# Nanobody design against 3-deoxy-manno-octulosonate cytidylyltransferase

Target sequence, numbered sequentially from its first residue: MSFSVVVPARYASARLPGKALADLAGKPMVLRVAERCLLSAAGQVWVATDDQRIADAVGERCPVVMTRPDHPSGTDRLQEVVTQLGLADDDIIVNVQGDEPLIPPEVINQVAENLAANPDCQMATLCEPITAAGDLFSADICKVVFDNRGRALYFSRAPIPWDRTAFAKDREQLGDGEWWRHIGIYAYRAGFLHQFVNWPPAPLEKLESLEQLRALANGAAIHVAPACKDVPGGVDTPEDLERMRTLLRGGAHD

Starting nanobody, numbered the same way: QVQLVESGGGLVQAGGSLRLSCTASGRTSDIILMAWFRQAPGKERDRVSAILRDDGDTWYHDSVKGRFTISRDNAKNTVYLQMNSLKPEDTAVYYCAALEFLGSVTEEGYDYWGQGTQVTVSS

Predicted structure:
């Protein structure tokens, strides 16, 4: 089974301008992510960008797909990549964010393999257990519920599933239930991306600000499974960048 | 322009250990990643483990995780594969490979290959 990895990278970042080019131990962050993806089982690794500075920084080391600057989302950019590369409809693509230099290669492989093993699904993603009530009730954390076959039933910023008895009394402690945090790594079938970008944003998607709900609203199945390894946080802030520099200088990770 | 030479193969009983070495010579400065592949009789060549040369990040195929350890000595341009708890199904020719360009991690994407070293694990 073969899949491709696409690492999207834009110059603009609200909290850390030029983030994709930020130096991590002597290399731009986007190049570190692309090198990490070489440790996966992917057949091909691509950087997708709309900015020539990023293309120039990585182009002699990694293949670059130049995309339009005016895409409304990263998924629209990914569809352009599929078109430019001439991928077949059943080809599998994993979208690895350009700000996750410590993404475990096993997690990249897992999401691709899960999609390949589930032909009725158009997308695959991962989750991890929620162990603190504060996380369950945080609107910044996406929660997912799924059926016994690993099909997503819903994603929400709300605390789902609702423990009717416990949460009527106390929202500071989790009971005996299982709650799952969505991990925002995806595998897609290349052909599905053409459909996805032709659908208008769904009302559920707009309310939740969760793009994957467009797929569910149109009846597309999304596979979900617990991640096989802990997925470290990405780089969003200057503090994250310094933490990541420290980790890479020491060589300590998986 | 880069030559890879493996050593350390041989015959070992199940449960035993071997250490493979791969030394790179020539113009090695552009190597990004080195890997071990193996090919059992009648099977395709599969990647067993890989290591990024600059920062030492590693990858292991599930079939060897916990038993095999890849490591590097950049001063000697050498990569090692420590193989512990060997099983008969680990019997294969082991190849060292090196990659200079990030585009592909399949067999076809690797720029340099060693000649291979036989590992045989008897039951």

Every structure and every outcome described here was computed, not measured at the bench, so all verdicts on binding are predictions.

## CDR1 and CDR3 over the L38 helix

Trial 1 made the mutation L33->Y in CDR1, and it is expected to hurt binding. In the starting nanobody, L33 packed against the target's L38, a greasy helical residue. Y33 had no reliably modelled contact there. The larger, partly polar ring probably fits this small hydrophobic spot less well than leucine. The starting nanobody remained the working design.

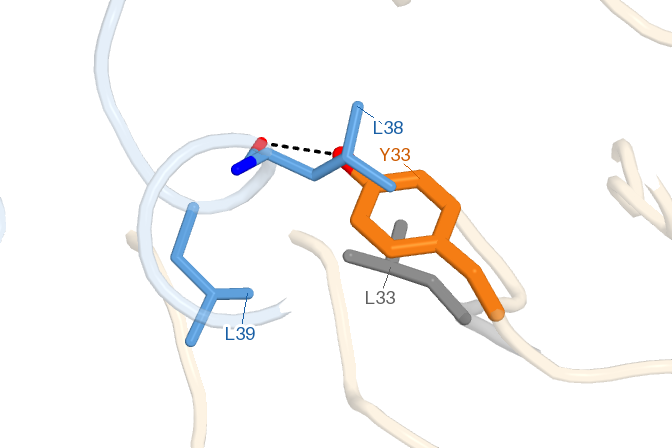
L33->Y in CDR1, near target residues L38 and L39, with the old side chain in gray, the new one in orange and the target's residues in blue. Throughout, dashed lines are the polar contacts of just the one model drawn; the description keeps to bonds found in a majority of the models.

Trial 2 made the mutation L102->I in CDR3, and it is predicted to boost binding by a large margin. L102 had packed on the target's E35, L38, R61 and C62. I102 kept those neighbors and added L31, A34 and V45, while its backbone-to-backbone H-bond with R61 stayed in place. The two side chains are equal in size but differ in shape, and the branched one seems to fill this mostly hydrophobic pocket better. I102 was carried forward in the working design.

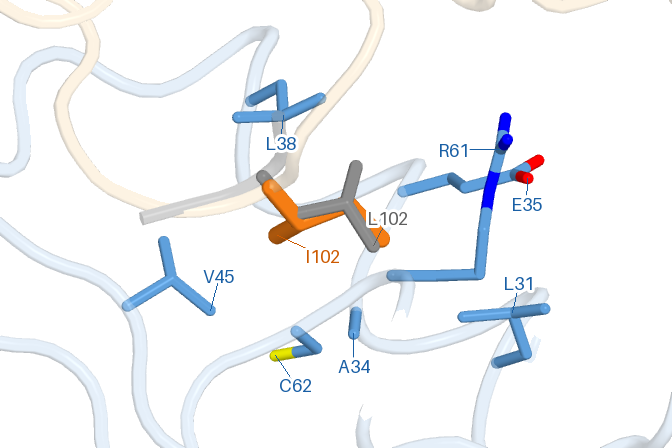
L102->I in CDR3, among target residues L31, A34, E35, L38, V45, R61 and C62.

Trial 3 made the mutation V105->P, also in CDR3, and it is expected to help. V105 had touched the target's L38, A41 and A42; P105 kept L38 and A42. Nearby, the side chain of the binder's R47 gained an H-bond to the backbone of L39, and T106 packed on G43. Against that, L33 lost its packing on L38 and D54 lost its salt bridge with R32. With gains and losses this mixed, the contacts do not settle the reason. P105 joined the working design.

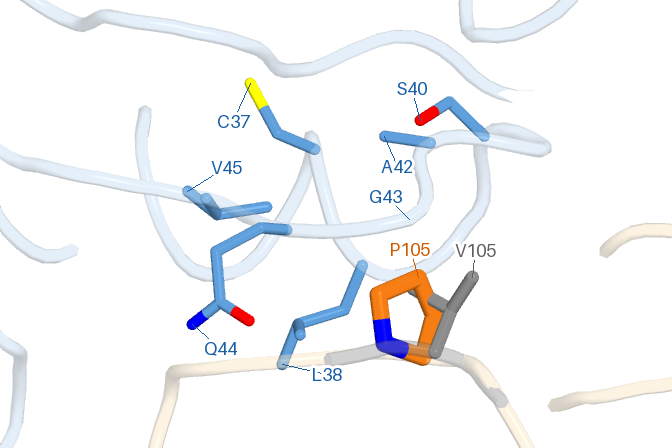
V105->P in CDR3, near target residues L38, A42, G43 and Q44.

## CDR2 beside the helix, and G103 at the Q44–V45 strand

Trial 4 combined A50->V and D55->N in CDR2, and the pair is expected to reduce affinity severely. A50 had only grazed the target's L39, whereas V50 packed on it. D55 had sat loosely near R32; N55 gave up that negative charge and lay loosely near L248 and its neighbors instead. Elsewhere, R47 lost its H-bond to the backbone of L39, L52 its packing on E35, and L99 its packing on L38. These losses may outweigh the extra contact from V50, but the two mutations cannot be told apart. The working design was unchanged.

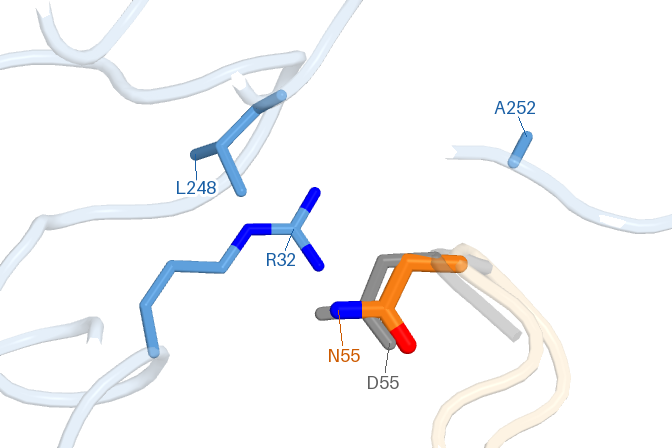
D55->N in CDR2, near target residues R32, L248 and A252.

Trial 5 made the mutation G103->F in CDR3, and it is predicted to diminish binding. G103 had made two backbone H-bonds, one to the target's Q44 and one with the backbone of V45. F103 kept the second and lost the first, its ring packing on Q44 instead. T106 also came away from G43. A bulky side chain probably crowds a place where the binder's backbone lies close to the target. G103 stayed.

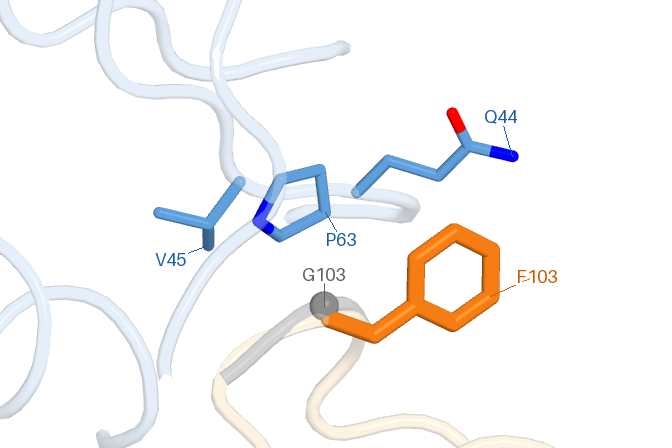
G103->F in CDR3, near target residues Q44, V45 and P63.

Trial 6 made the mutation L33->P in CDR1, and it is expected to hurt badly. By this stage L33 only brushed the target's L38 and L39, and P33 had no reliable contact at all. So little lost contact hardly accounts for so large a drop. Proline's rigidity may have disturbed the loop, though the contacts do not show it. The working design kept L33.

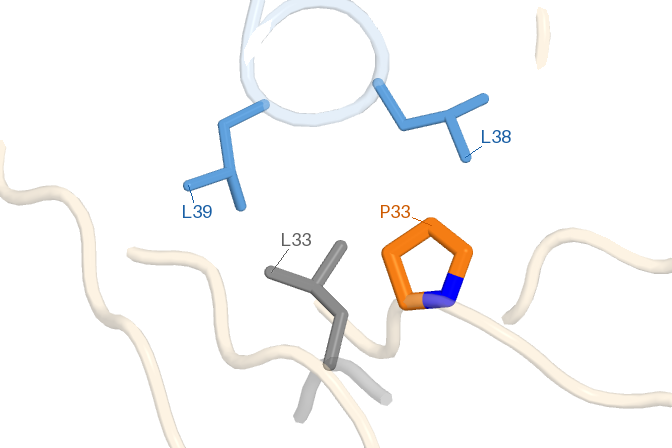
L33->P in CDR1, near target residues L38 and L39.

Trial 7 returned to CDR3 with G103->L, which is predicted to diminish binding drastically. L103 packed on the target's P63, but both of glycine's backbone H-bonds, to Q44 and V45, were gone. As with phenylalanine, the added bulk seems to cost more than its new contact returns. G103 was retained.

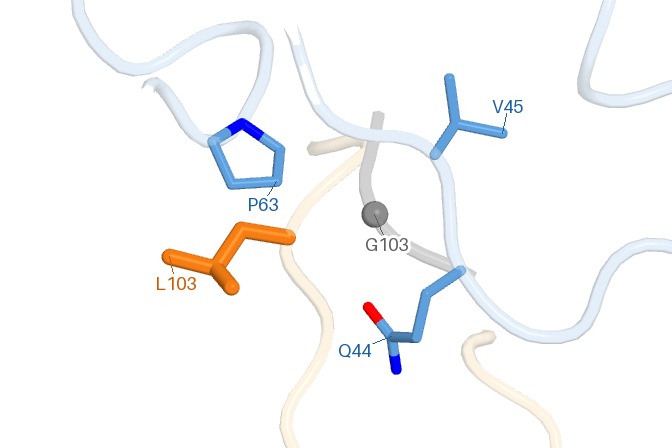
G103->L in CDR3, near target residues Q44, V45 and P63.

## CDR1 and CDR3 between R61 and A42

Trial 8 paired D30->Y in CDR1 with I102->T in CDR3, and together they are expected to leave binding about where it was. Residue 30 lay only loosely near the target's R61 before and after. The change at 102 was much larger: I102's broad packing and its backbone H-bond with R61 disappeared, and T102 made a backbone H-bond to Q44. L33 regained L38, while L99 lost it. The contacts do not explain how such a loss could come out even, and the pair hides each mutation's share. The working design stood.

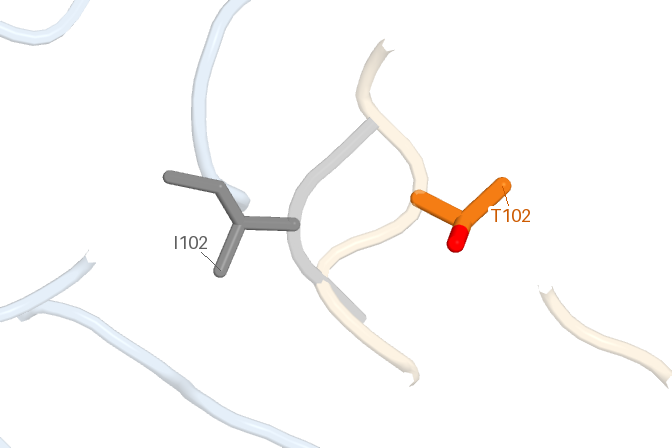
I102->T in CDR3, with the old binder laid onto the new pose and no target residue close enough to be drawn.

Trial 9 made the mutation P105->T in CDR3, and it is expected to reduce affinity. T105 still packed on the target's L38, but its contact with A42 became a side-chain H-bond to the backbone. R47 lost its H-bond to the backbone of L39 and T106 its packing on G43, although D54 regained its salt bridge with R32. A polar group may suit this largely nonpolar spot less well. P105 remained.

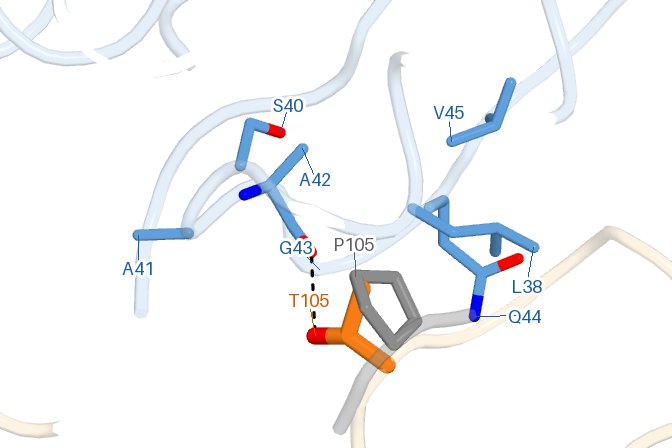
P105->T in CDR3, near target residues L38, A41, A42 and G43.

## CDR2 at R36 and CDR3 at A42

Trial 10 combined D57->S in CDR2 with P105->A in CDR3, and the pair is predicted to boost binding. D57's salt bridge with the target's R36 became an H-bond from S57. A105 packed on L38, A41 and A42 and added a backbone-to-backbone H-bond with A42. L33 now packed on both L38 and L39, and R47 packed on L39, while T106 left G43. The closer fit around A105 may outweigh the lost charge pair, but this trial cannot divide the credit. Both mutations entered the working design.

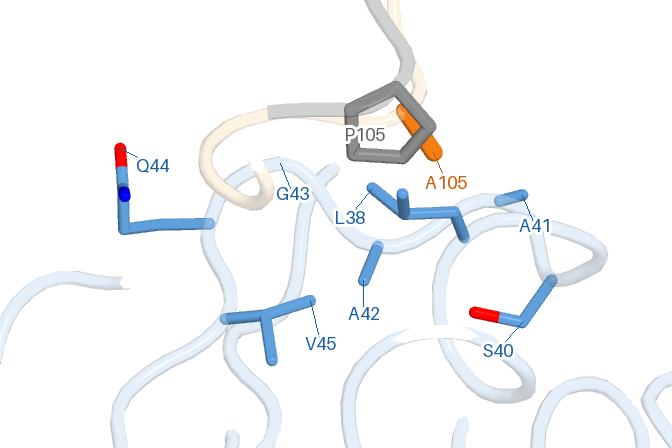
P105->A in CDR3, near target residues L38, S40, A41 and A42.

Trial 11 combined L33->R in CDR1 with F101->L in CDR3, and the result is expected to hurt greatly. L33 had packed on the target's L38 and L39, and F101 on E60, R61, C62 and P63. Neither replacement had a dependable contact. A charged side chain is a poor match for two leucines, and leucine lacks the broad aromatic face of phenylalanine; either could contribute, and the trial does not separate them. The working design kept both original residues.

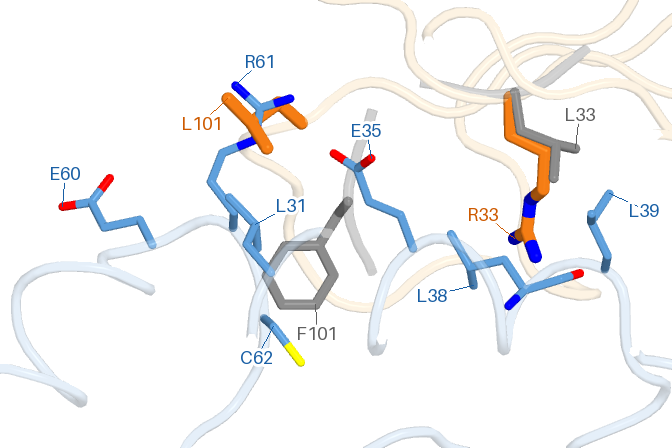
L33->R and F101->L, laid onto the earlier design's pose, near target residues L38, L39, E60, R61 and C62.

Trial 12 made the mutation L33->I, and it is expected to make little difference. I33 packed on the target's L38 and L39 just as L33 did. The likeliest reason is that both side chains are hydrophobic and equal in size. L33 was kept.

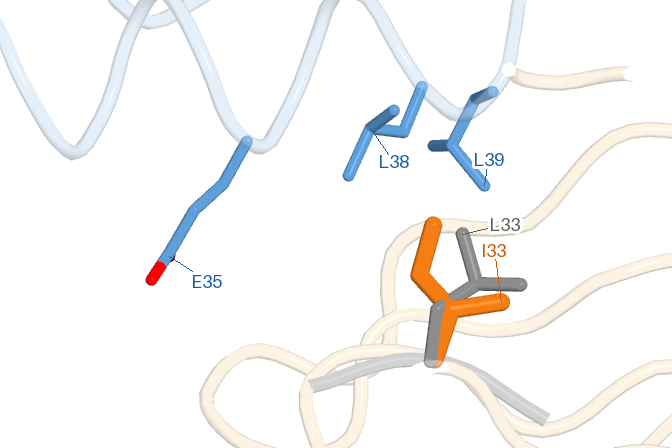
L33->I in CDR1, near target residues E35, L38 and L39.

Trial 13 made the mutation T106->F in CDR3, and it is predicted to diminish binding. T106 had sat loosely by the target's A41, A42 and G43. F106 packed on S2 and G43, but its neighbor A105 lost its packing on L38. The large ring may have gained its own contact at A105's expense. T106 stayed.

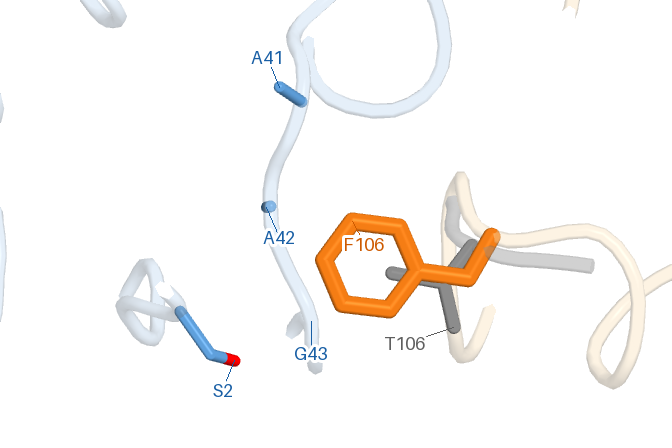
T106->F in CDR3, near target residues S2, A41, A42 and G43.

Trial 14 made the mutation S57->G in CDR2, and binding is expected to be essentially unchanged. The H-bond from S57 to the target's R36 was lost, leaving G57 loosely near R36 and L39. D30 gained a backbone H-bond to R61, which may have offset it. S57 was retained.

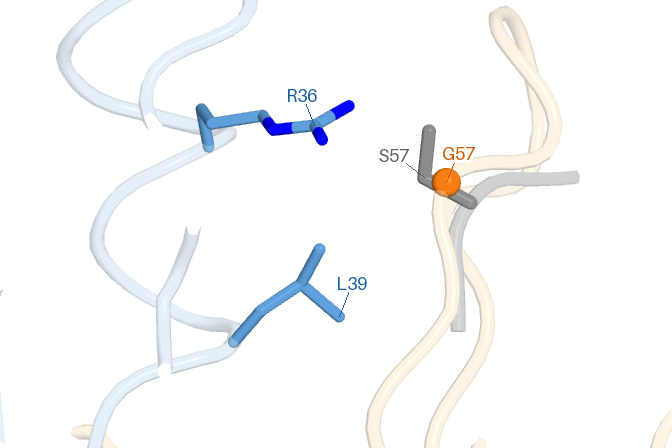
S57->G in CDR2, near target residues R36 and L39.

Trial 15 made the mutation A105->G in CDR3, and it is expected to hurt. G105 kept the backbone-to-backbone H-bond with the target's A42 but lost the packing on L38, A41 and A42. The small methyl group of alanine therefore seems to matter here. A105 stayed.

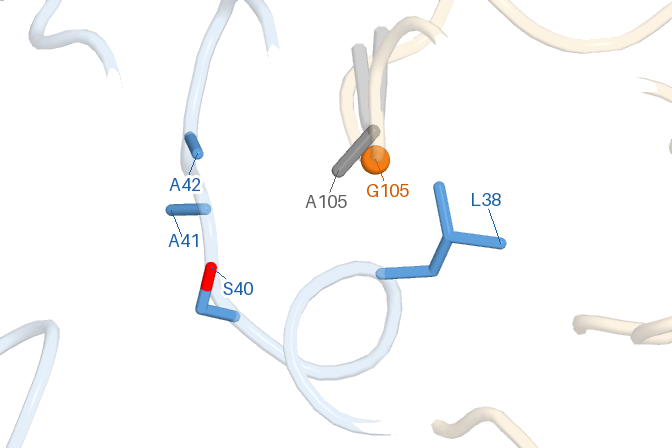
A105->G in CDR3, near target residues L38, S40, A41 and A42.

Trial 16 combined I32->N in CDR1 with A105->S in CDR3, and the pair is expected to reduce affinity. I32 had packed on the target's E35 and R61; N32 formed H-bonds to K27 and R61 instead. S105 kept the backbone bond with A42 and added side-chain H-bonds to the backbone of L38, S40 and A42, but lost alanine's packing. D30 lost its salt bridge with R61, and I102 its packing on V45 and R61. Here new polar contacts apparently did not repay lost hydrophobic ones, though the blame cannot be assigned to either mutation. The working design was left as it was.

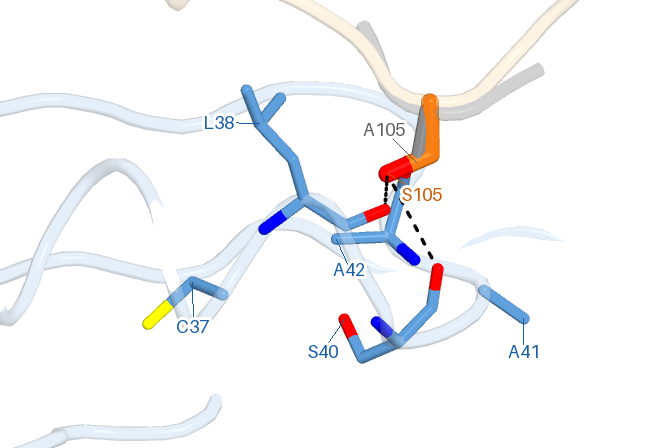
A105->S in CDR3, near target residues L38, S40, A41 and A42.

## The final design

The best design overall is the one from trial 10. It differs from the starting nanobody by D57->S, L102->I and V105->A, and is predicted to bind far better.

Final nanobody sequence: QVQLVESGGGLVQAGGSLRLSCTASGRTSDIILMAWFRQAPGKERDRVSAILRDDGSTWYHDSVKGRFTISRDNAKNTVYLQMNSLKPEDTAVYYCAALEFIGSATEEGYDYWGQGTQVTVSS

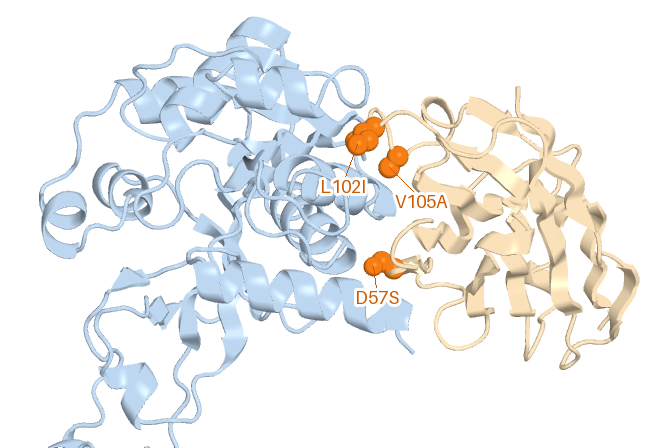
The whole final complex, with the target in pale blue, the binder in pale orange and the side chains that differ from the start as orange spheres.

## What this target wants from a binder

The predictions favor a hydrophobic CDR3 centered on the target's L38. Position 102 is best served by isoleucine, which outranked leucine; the near-even result with threonine came alongside D30->Y and remains unexplained. Position 105 favors a small, nonpolar side chain: alanine did best, though it arrived with D57->S, while glycine and threonine each fell short of the residue they replaced. Serine also did, but only alongside I32->N.

Position 103 should stay glycine, since both bulky replacements were expected to hurt, and phenylalanine at 106 is best avoided. At 33, leucine and isoleucine look interchangeable beside L38 and L39, whereas tyrosine and proline do not suit; arginine fared badly too, but only together with F101->L. Keeping F101 against E60 to P63, and I32 against E35 and R61, is sensible but not separately tested.

In CDR2, position 57 appears tolerant near R36, as serine and glycine came out level. A50->V with D55->N is a pair to avoid. D54, which pairs with K27 and R32, and R47 and W59, which both contact L39, were never varied, so their value is inferred from contacts alone.